The starting design is an 80-residue helical minibinder that rests its first and third helices against its target, the helicase BlpT.

Target sequence: MTDTDPIKRAQTLITDLNKAYQACKQATADDVHFQEQLDSILGFLAKAETVDNRVLIELEKFYQTSSLLMGLSALDPDAPTRAAWRAYDRFHFDQVKTKLSLYGPTIIL

Starting design: SKTEEEAIELLRQIEIFISKLIYLIIKFGKSKELIKMAKKWEKQKKILKSNIDDEELVKKTLKELKKDYKKVSKIEKKLN

Computed backbone of the complex, before any changes:
């Protein structure tokens, strides 16, 4: 499959999430925070060449912060943004969590 | 089911929230409020795991977690 590379798959899914989010993005502090997370992880992934523990940890940091923002903050994502987030969430559990056994659920942020 | 999917997502959010509480306790020193809240959410996680089909419990738990998330966000801003 052309998208079996976890880095490229993550880039695609997070790019789709960012694109959907632009249509419903507001100016709240939570919106600023989530945009910073999107920009940071996409910038990191653009430089990454191989899946290693550093890539997995950065994806886990993004996941943990964004999961709280998507579910618990004043961020009010629309249906397309929620759908894009669910697609990333499935990918994250299938491809990142399964490989990140060394660290487990630990430090957020 | 849709309720079970929502409960599983909520359980993941609870786990992350507990980790955040532990991080704040370690980084900024022990706080009775944060320690008590972490113990509360460990207990709530176990209750929800045993009742993932209970739509009313899922709704109630999410509402309470949003409330505590907001409270912790305010505490974190004051600490920084």

On helix 1, R12 forms a salt bridge with target D89 and leans on target F93, while I16 sits against target Q64, L68 and I108. Further along, S19 hydrogen-bonds to the backbone of target T106, and Y23 meets target I107 and L109. On helix 3, L65, K66 and Y69 gather around target L72, with Y69 also reaching target L68 and S73.

All structures and binding outcomes here are predictions, with no measurements behind them. Each variant is built on, and compared with, the best design so far, called the template. Residues belong to the binder unless marked as the target's.

## Variant 1: F17Y/Y69F

F17Y/Y69F is predicted to be detrimental to binding relative to the starting design. The edits add a hydroxyl to F17, which grazes target L68, and remove one from Y69. The variant cannot be placed confidently on the target, so contacts cannot say which edit matters.

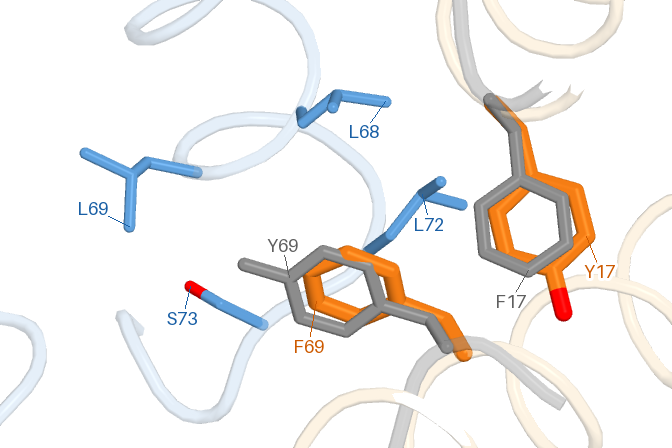
Y69F and F17Y beside target L68, L69, L72 and S73, with old side chains gray, new ones orange and target residues blue. These views use one predicted model apiece and draw its polar contacts as dashes; the description keeps to bonds found in a majority of the models.

## Variant 2: I16V/K20R

With I16V/K20R, predicted binding goes down. Valine offers one carbon less to the patch around target L68, and arginine enlarges a side chain that only brushes the target. Lost packing is plausible, but there is no reliable bound model to confirm it.

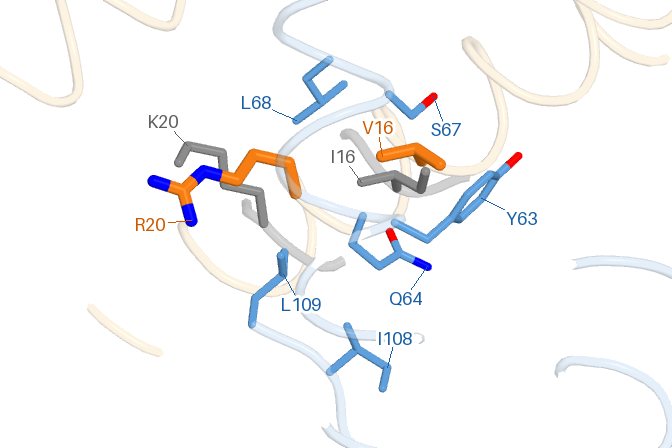
I16V and K20R with target Y63, Q64, S67, L68, I108 and L109.

## Variant 3: Q13W/K20F/Y23M

Given Q13W/K20F/Y23M, modelled binding drops. Two polar residues in light contact with the target become bulky aromatics, and position 23 loses the ring that lay against target I107 and L109. The variant's placement is uncertain, leaving the cause open.

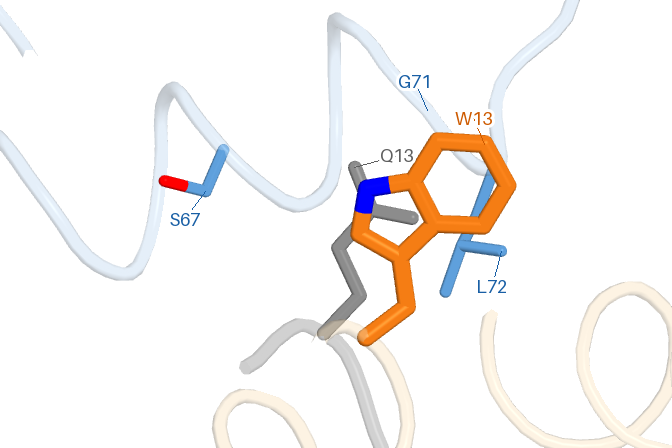
Q13W beside target S67, G71 and L72.

## Variant 4: S73R

S73R is expected to be neutral for binding. On helix 3, serine has no lasting contact, whereas the long, positive arginine reaches target D30. This salt bridge brings no clear gain, perhaps because pairing charges costs them some favorable contact with water. The template stays unchanged.

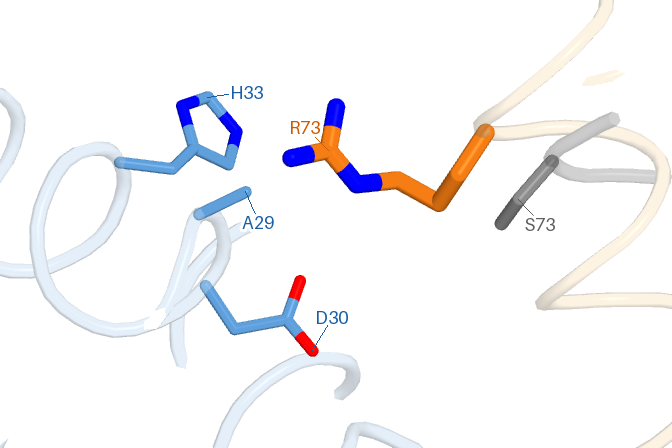
S73R beside target A29, D30 and H33.

## Variant 5: S19L/Y23G

With S19L/Y23G, predicted binding stays put. L19 trades the hydrogen bond to target T106 for glancing contacts, and G23 gives up the tyrosine's packing altogether. This end of helix 1 seems to contribute little, and neither edit is kept.

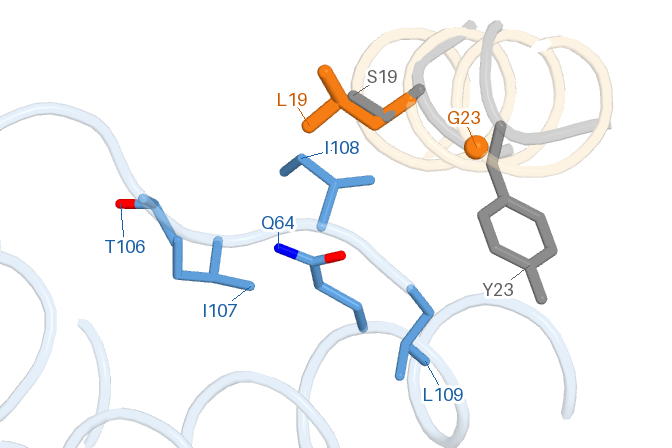
S19L and Y23G with target Q64 and T106 through L109.

## Variant 6: R12K/S73R

Given R12K/S73R, computed binding rises sharply. K12 keeps the salt bridge to target D89 but leaves target F93. R73 pairs with target D30 and rests on target H33, while Q13 gains a hydrogen bond to the backbone of target S67.

Since S73R alone changes little, R12K appears to make the difference, either by itself or in cooperation with R73. The smaller lysine may let both helices settle more favorably. This variant becomes the template.

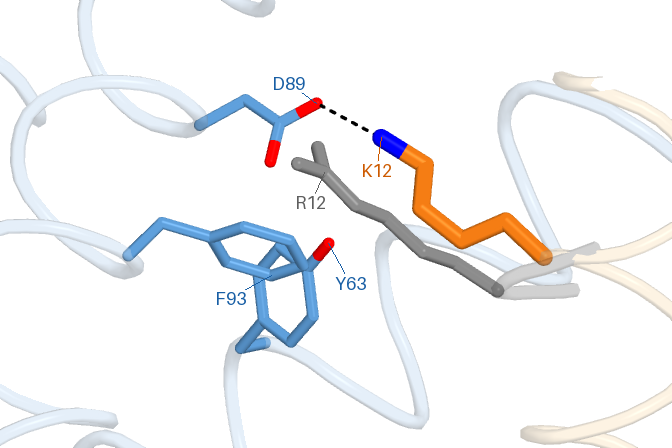
R12K beside target Y63, D89 and F93.

## Variant 7: E9D/Q13D

E9D/Q13D is predicted to harm binding relative to the template. D9 gains a salt bridge to target R86, and D13 hydrogen-bonds to target S67, whose backbone Q13 had engaged. These contacts do not explain the loss, although a charge near the greasy target L68 and L72 may be costly.

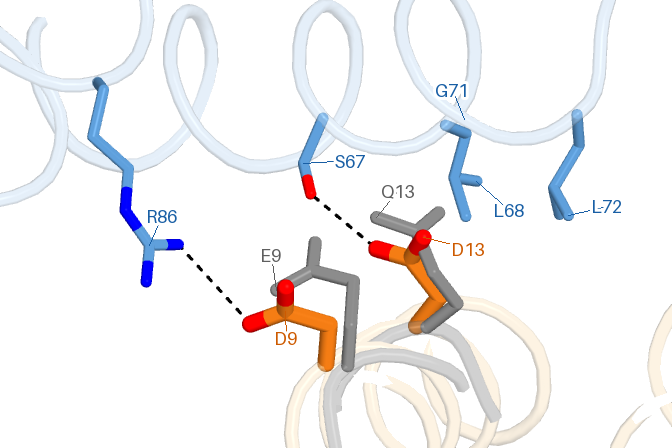
Q13D and E9D with target S67, L68, G71, L72 and R86.

## Variant 8: L65A

With L65A, predicted binding goes up greatly. On helix 3, alanine still touches target L72, as leucine did. Meanwhile Q13 exchanges its hydrogen bond to target S67 for packing against target G71. The gain belongs to this single edit, possibly because a smaller side chain relieves crowding around target L72. L65A joins the template.

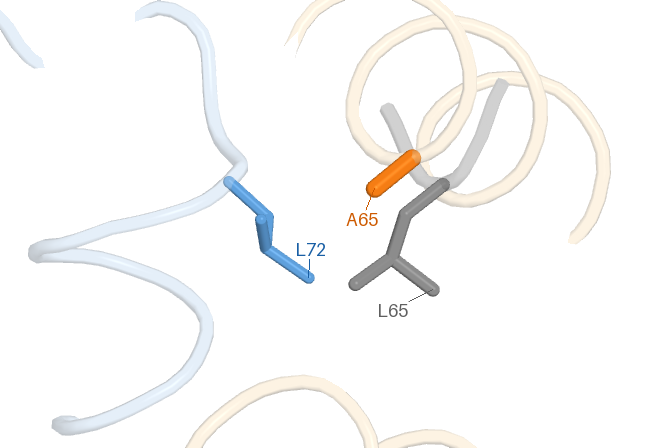
L65A beside target L72.

## Variant 9: F17Y/Y69H

Given F17Y/Y69H, modelled binding drops steeply. Y17 makes fuller contact with target L72. H69 retains target L68 and L72 and hydrogen-bonds to the latter's backbone, but loses target S73. Elsewhere, E9 pairs with target R86 and I16 reaches target Y63.

Added contacts evidently guarantee nothing. The smaller, more polar histidine may cover the target leucines poorly, but F17Y, also present in variant 1, could be responsible too.

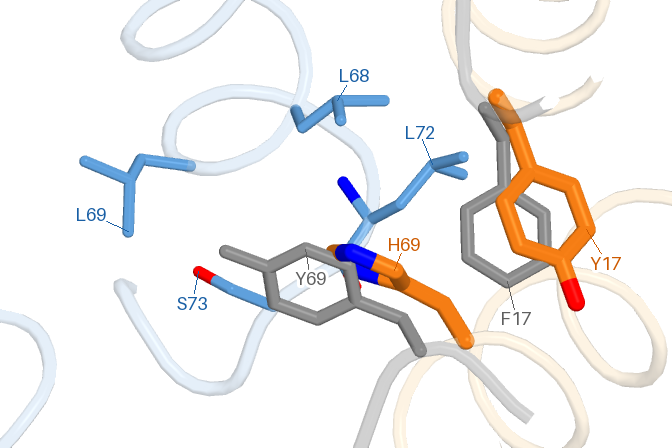
Y69H and F17Y with target L68, L69, L72 and S73.

## Variant 10: Q13L/I16F/A38K

Q13L/I16F/A38K is expected to benefit binding. L13 keeps glutamine's contacts with target G71 and L72 and adds target S67. F16 extends isoleucine's footprint on target Q64 and L68 to target Y63 and S67, and K12 gains a hydrogen bond to target Y63. Position 38, on helix 2, stays out of the interface.

Broader nonpolar coverage of this target helix is a reasonable explanation, though no edit is tested alone. All three enter the template.

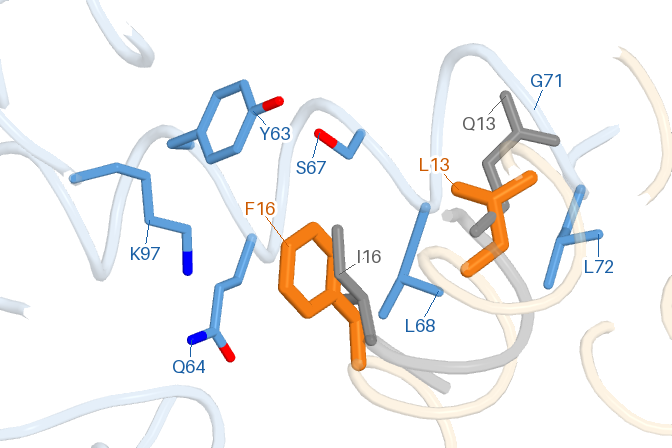
I16F and Q13L with target Y63, Q64, S67, L68, G71 and L72.

## Variant 11: K20Y

With K20Y, computed binding holds about steady. Lysine lies against target L68 and L109, while tyrosine keeps only the former. The salt bridge between R73 and target D30 also disappears, again suggesting that it counts for little alone. The template keeps K20.

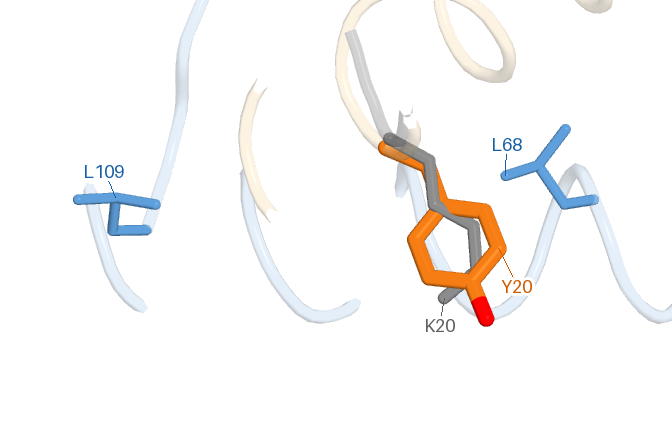
K20Y beside target L68 and L109.

## Variant 12: L13S/Y69H

Given L13S/Y69H, predicted binding falls a long way. S13 retains target L72 but lets go of target S67 and G71. H69 again swaps contact with target S73 for a backbone hydrogen bond to target L72. F17 settles onto target L72, and K12 loses its bond to target Y63. Both edits shrink the nonpolar surface facing the target, which may account for the loss.

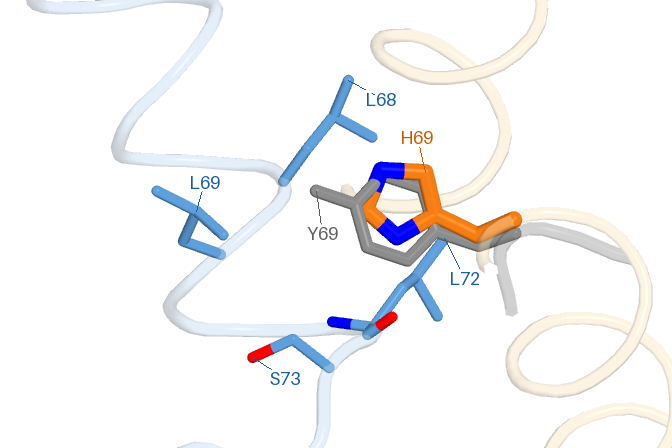
Y69H beside target L68, L69, L72 and S73.

## Variant 13: K12E/L13S/K20E

K12E/L13S/K20E is predicted to be strongly detrimental to binding. E12 loses both the salt bridge to target D89 and the hydrogen bond to target Y63. S13 holds only target L72, and E20 merely skims target L68. Reversing a charge beside an aspartate is probably unfavorable, but that effect cannot be separated from the lost packing.

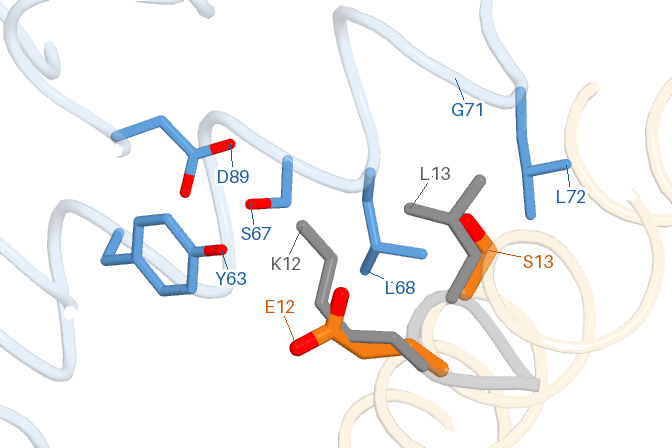
L13S and K12E with target Y63, S67, L68, G71, L72 and D89.

## Variant 14: L13M/K66W

With L13M/K66W, modelled binding goes down markedly. Both original residues touch target L72, from different helices. Tryptophan might overcrowd that spot, or flexible methionine might fit less well than leucine, but without a trustworthy bound model both ideas remain guesses.

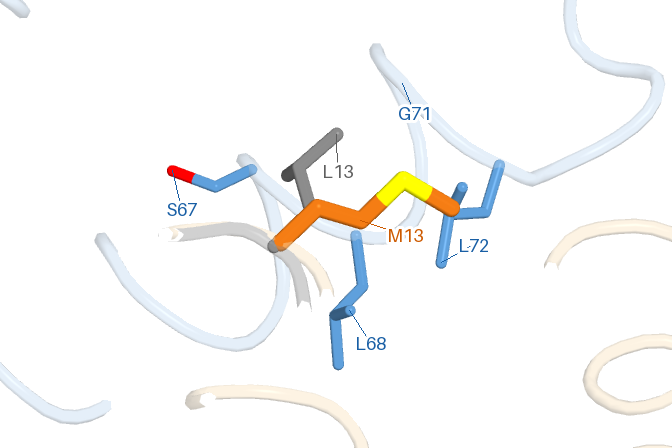
L13M, with the variant laid onto the template's pose, beside target S67, L68, G71 and L72.

## Variant 15: F16S

Given F16S, computed binding drops. Serine hydrogen-bonds to target S67 and still touches target L68, but loses the ring's contacts with target Y63 and Q64. K12 also gives up its bond to target Y63 while gaining contact with target F93. This single edit suggests that a small polar group cannot replace broad packing at position 16.

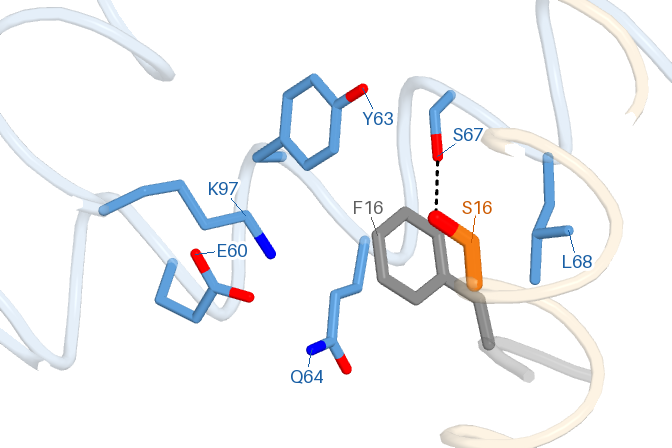
F16S with target E60, Y63, Q64, S67, L68 and K97.

## Variant 16: E15S/S19N/Y23S

E15S/S19N/Y23S is expected to be neutral relative to the template. Position 15 has no stable contact either way. N19 turns a light touch on target Q64 into a hydrogen bond, and S23 stays against target L109 while bonding to its backbone. As in variant 5, positions 19 and 23 appear tolerant. The edits are not kept.

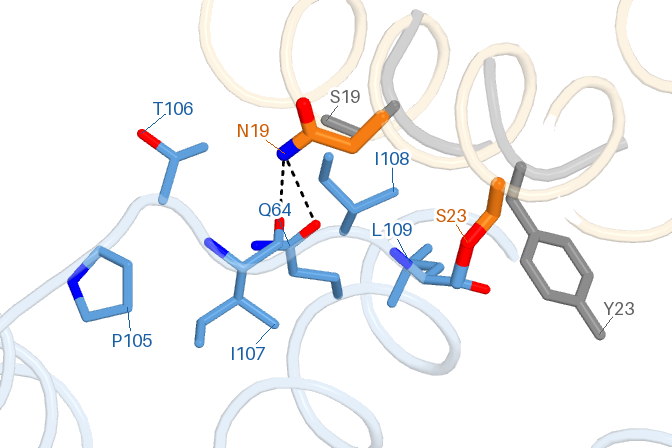
S19N and Y23S with target Q64 and P105 through L109.

## The resulting design

The best design is variant 10, which carries R12K/Q13L/I16F/A38K/L65A/S73R. It is predicted to bind far better than the starting design, and its interface is modelled with confidence.

Final sequence: SKTEEEAIELLKLIEFFISKLIYLIIKFGKSKELIKMKKKWEKQKKILKSNIDDEELVKKTLKEAKKDYKKVRKIEKKLN

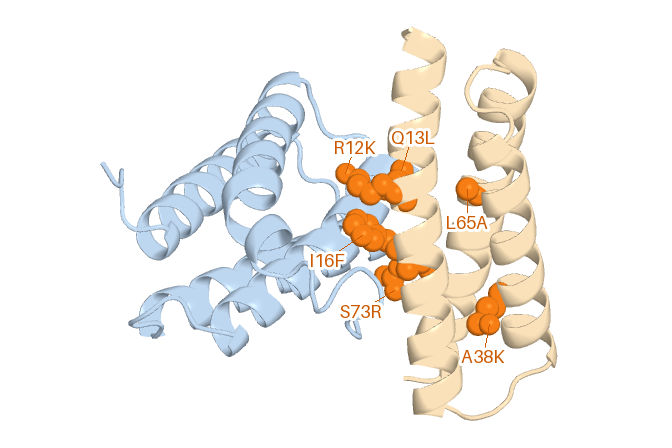
The whole final complex, with the target pale blue, the binder pale orange and side chains that differ from the start as orange spheres.

The predictions favor close nonpolar coverage of the target helix running from Y63 to L72. Binder helix 1 supplies it through leucine at 13 and a large hydrophobic ring at 16. Helix 3 meets target L72 with K66, Y69 and a small residue at 65, where alanine is much preferred to leucine. Single edits support the choices at 16 and 65, while those at 13, 66 and 69 rest on combined edits.

Positive side chains flank this patch: lysine at 12 for target D89 and Y63, and arginine at 73 for target D30 and H33. The predictions reward the two together, though not R73 alone. Positions 19 and 23 are forgiving, and position 20 accepts tyrosine.

The predictions argue against serine at 16 and, less directly, against small polar or acidic residues at 13, a negative charge at 12, tyrosine at 17, tryptophan at 66 and replacing Y69. They do not favor giving up central packing for an extra hydrogen bond.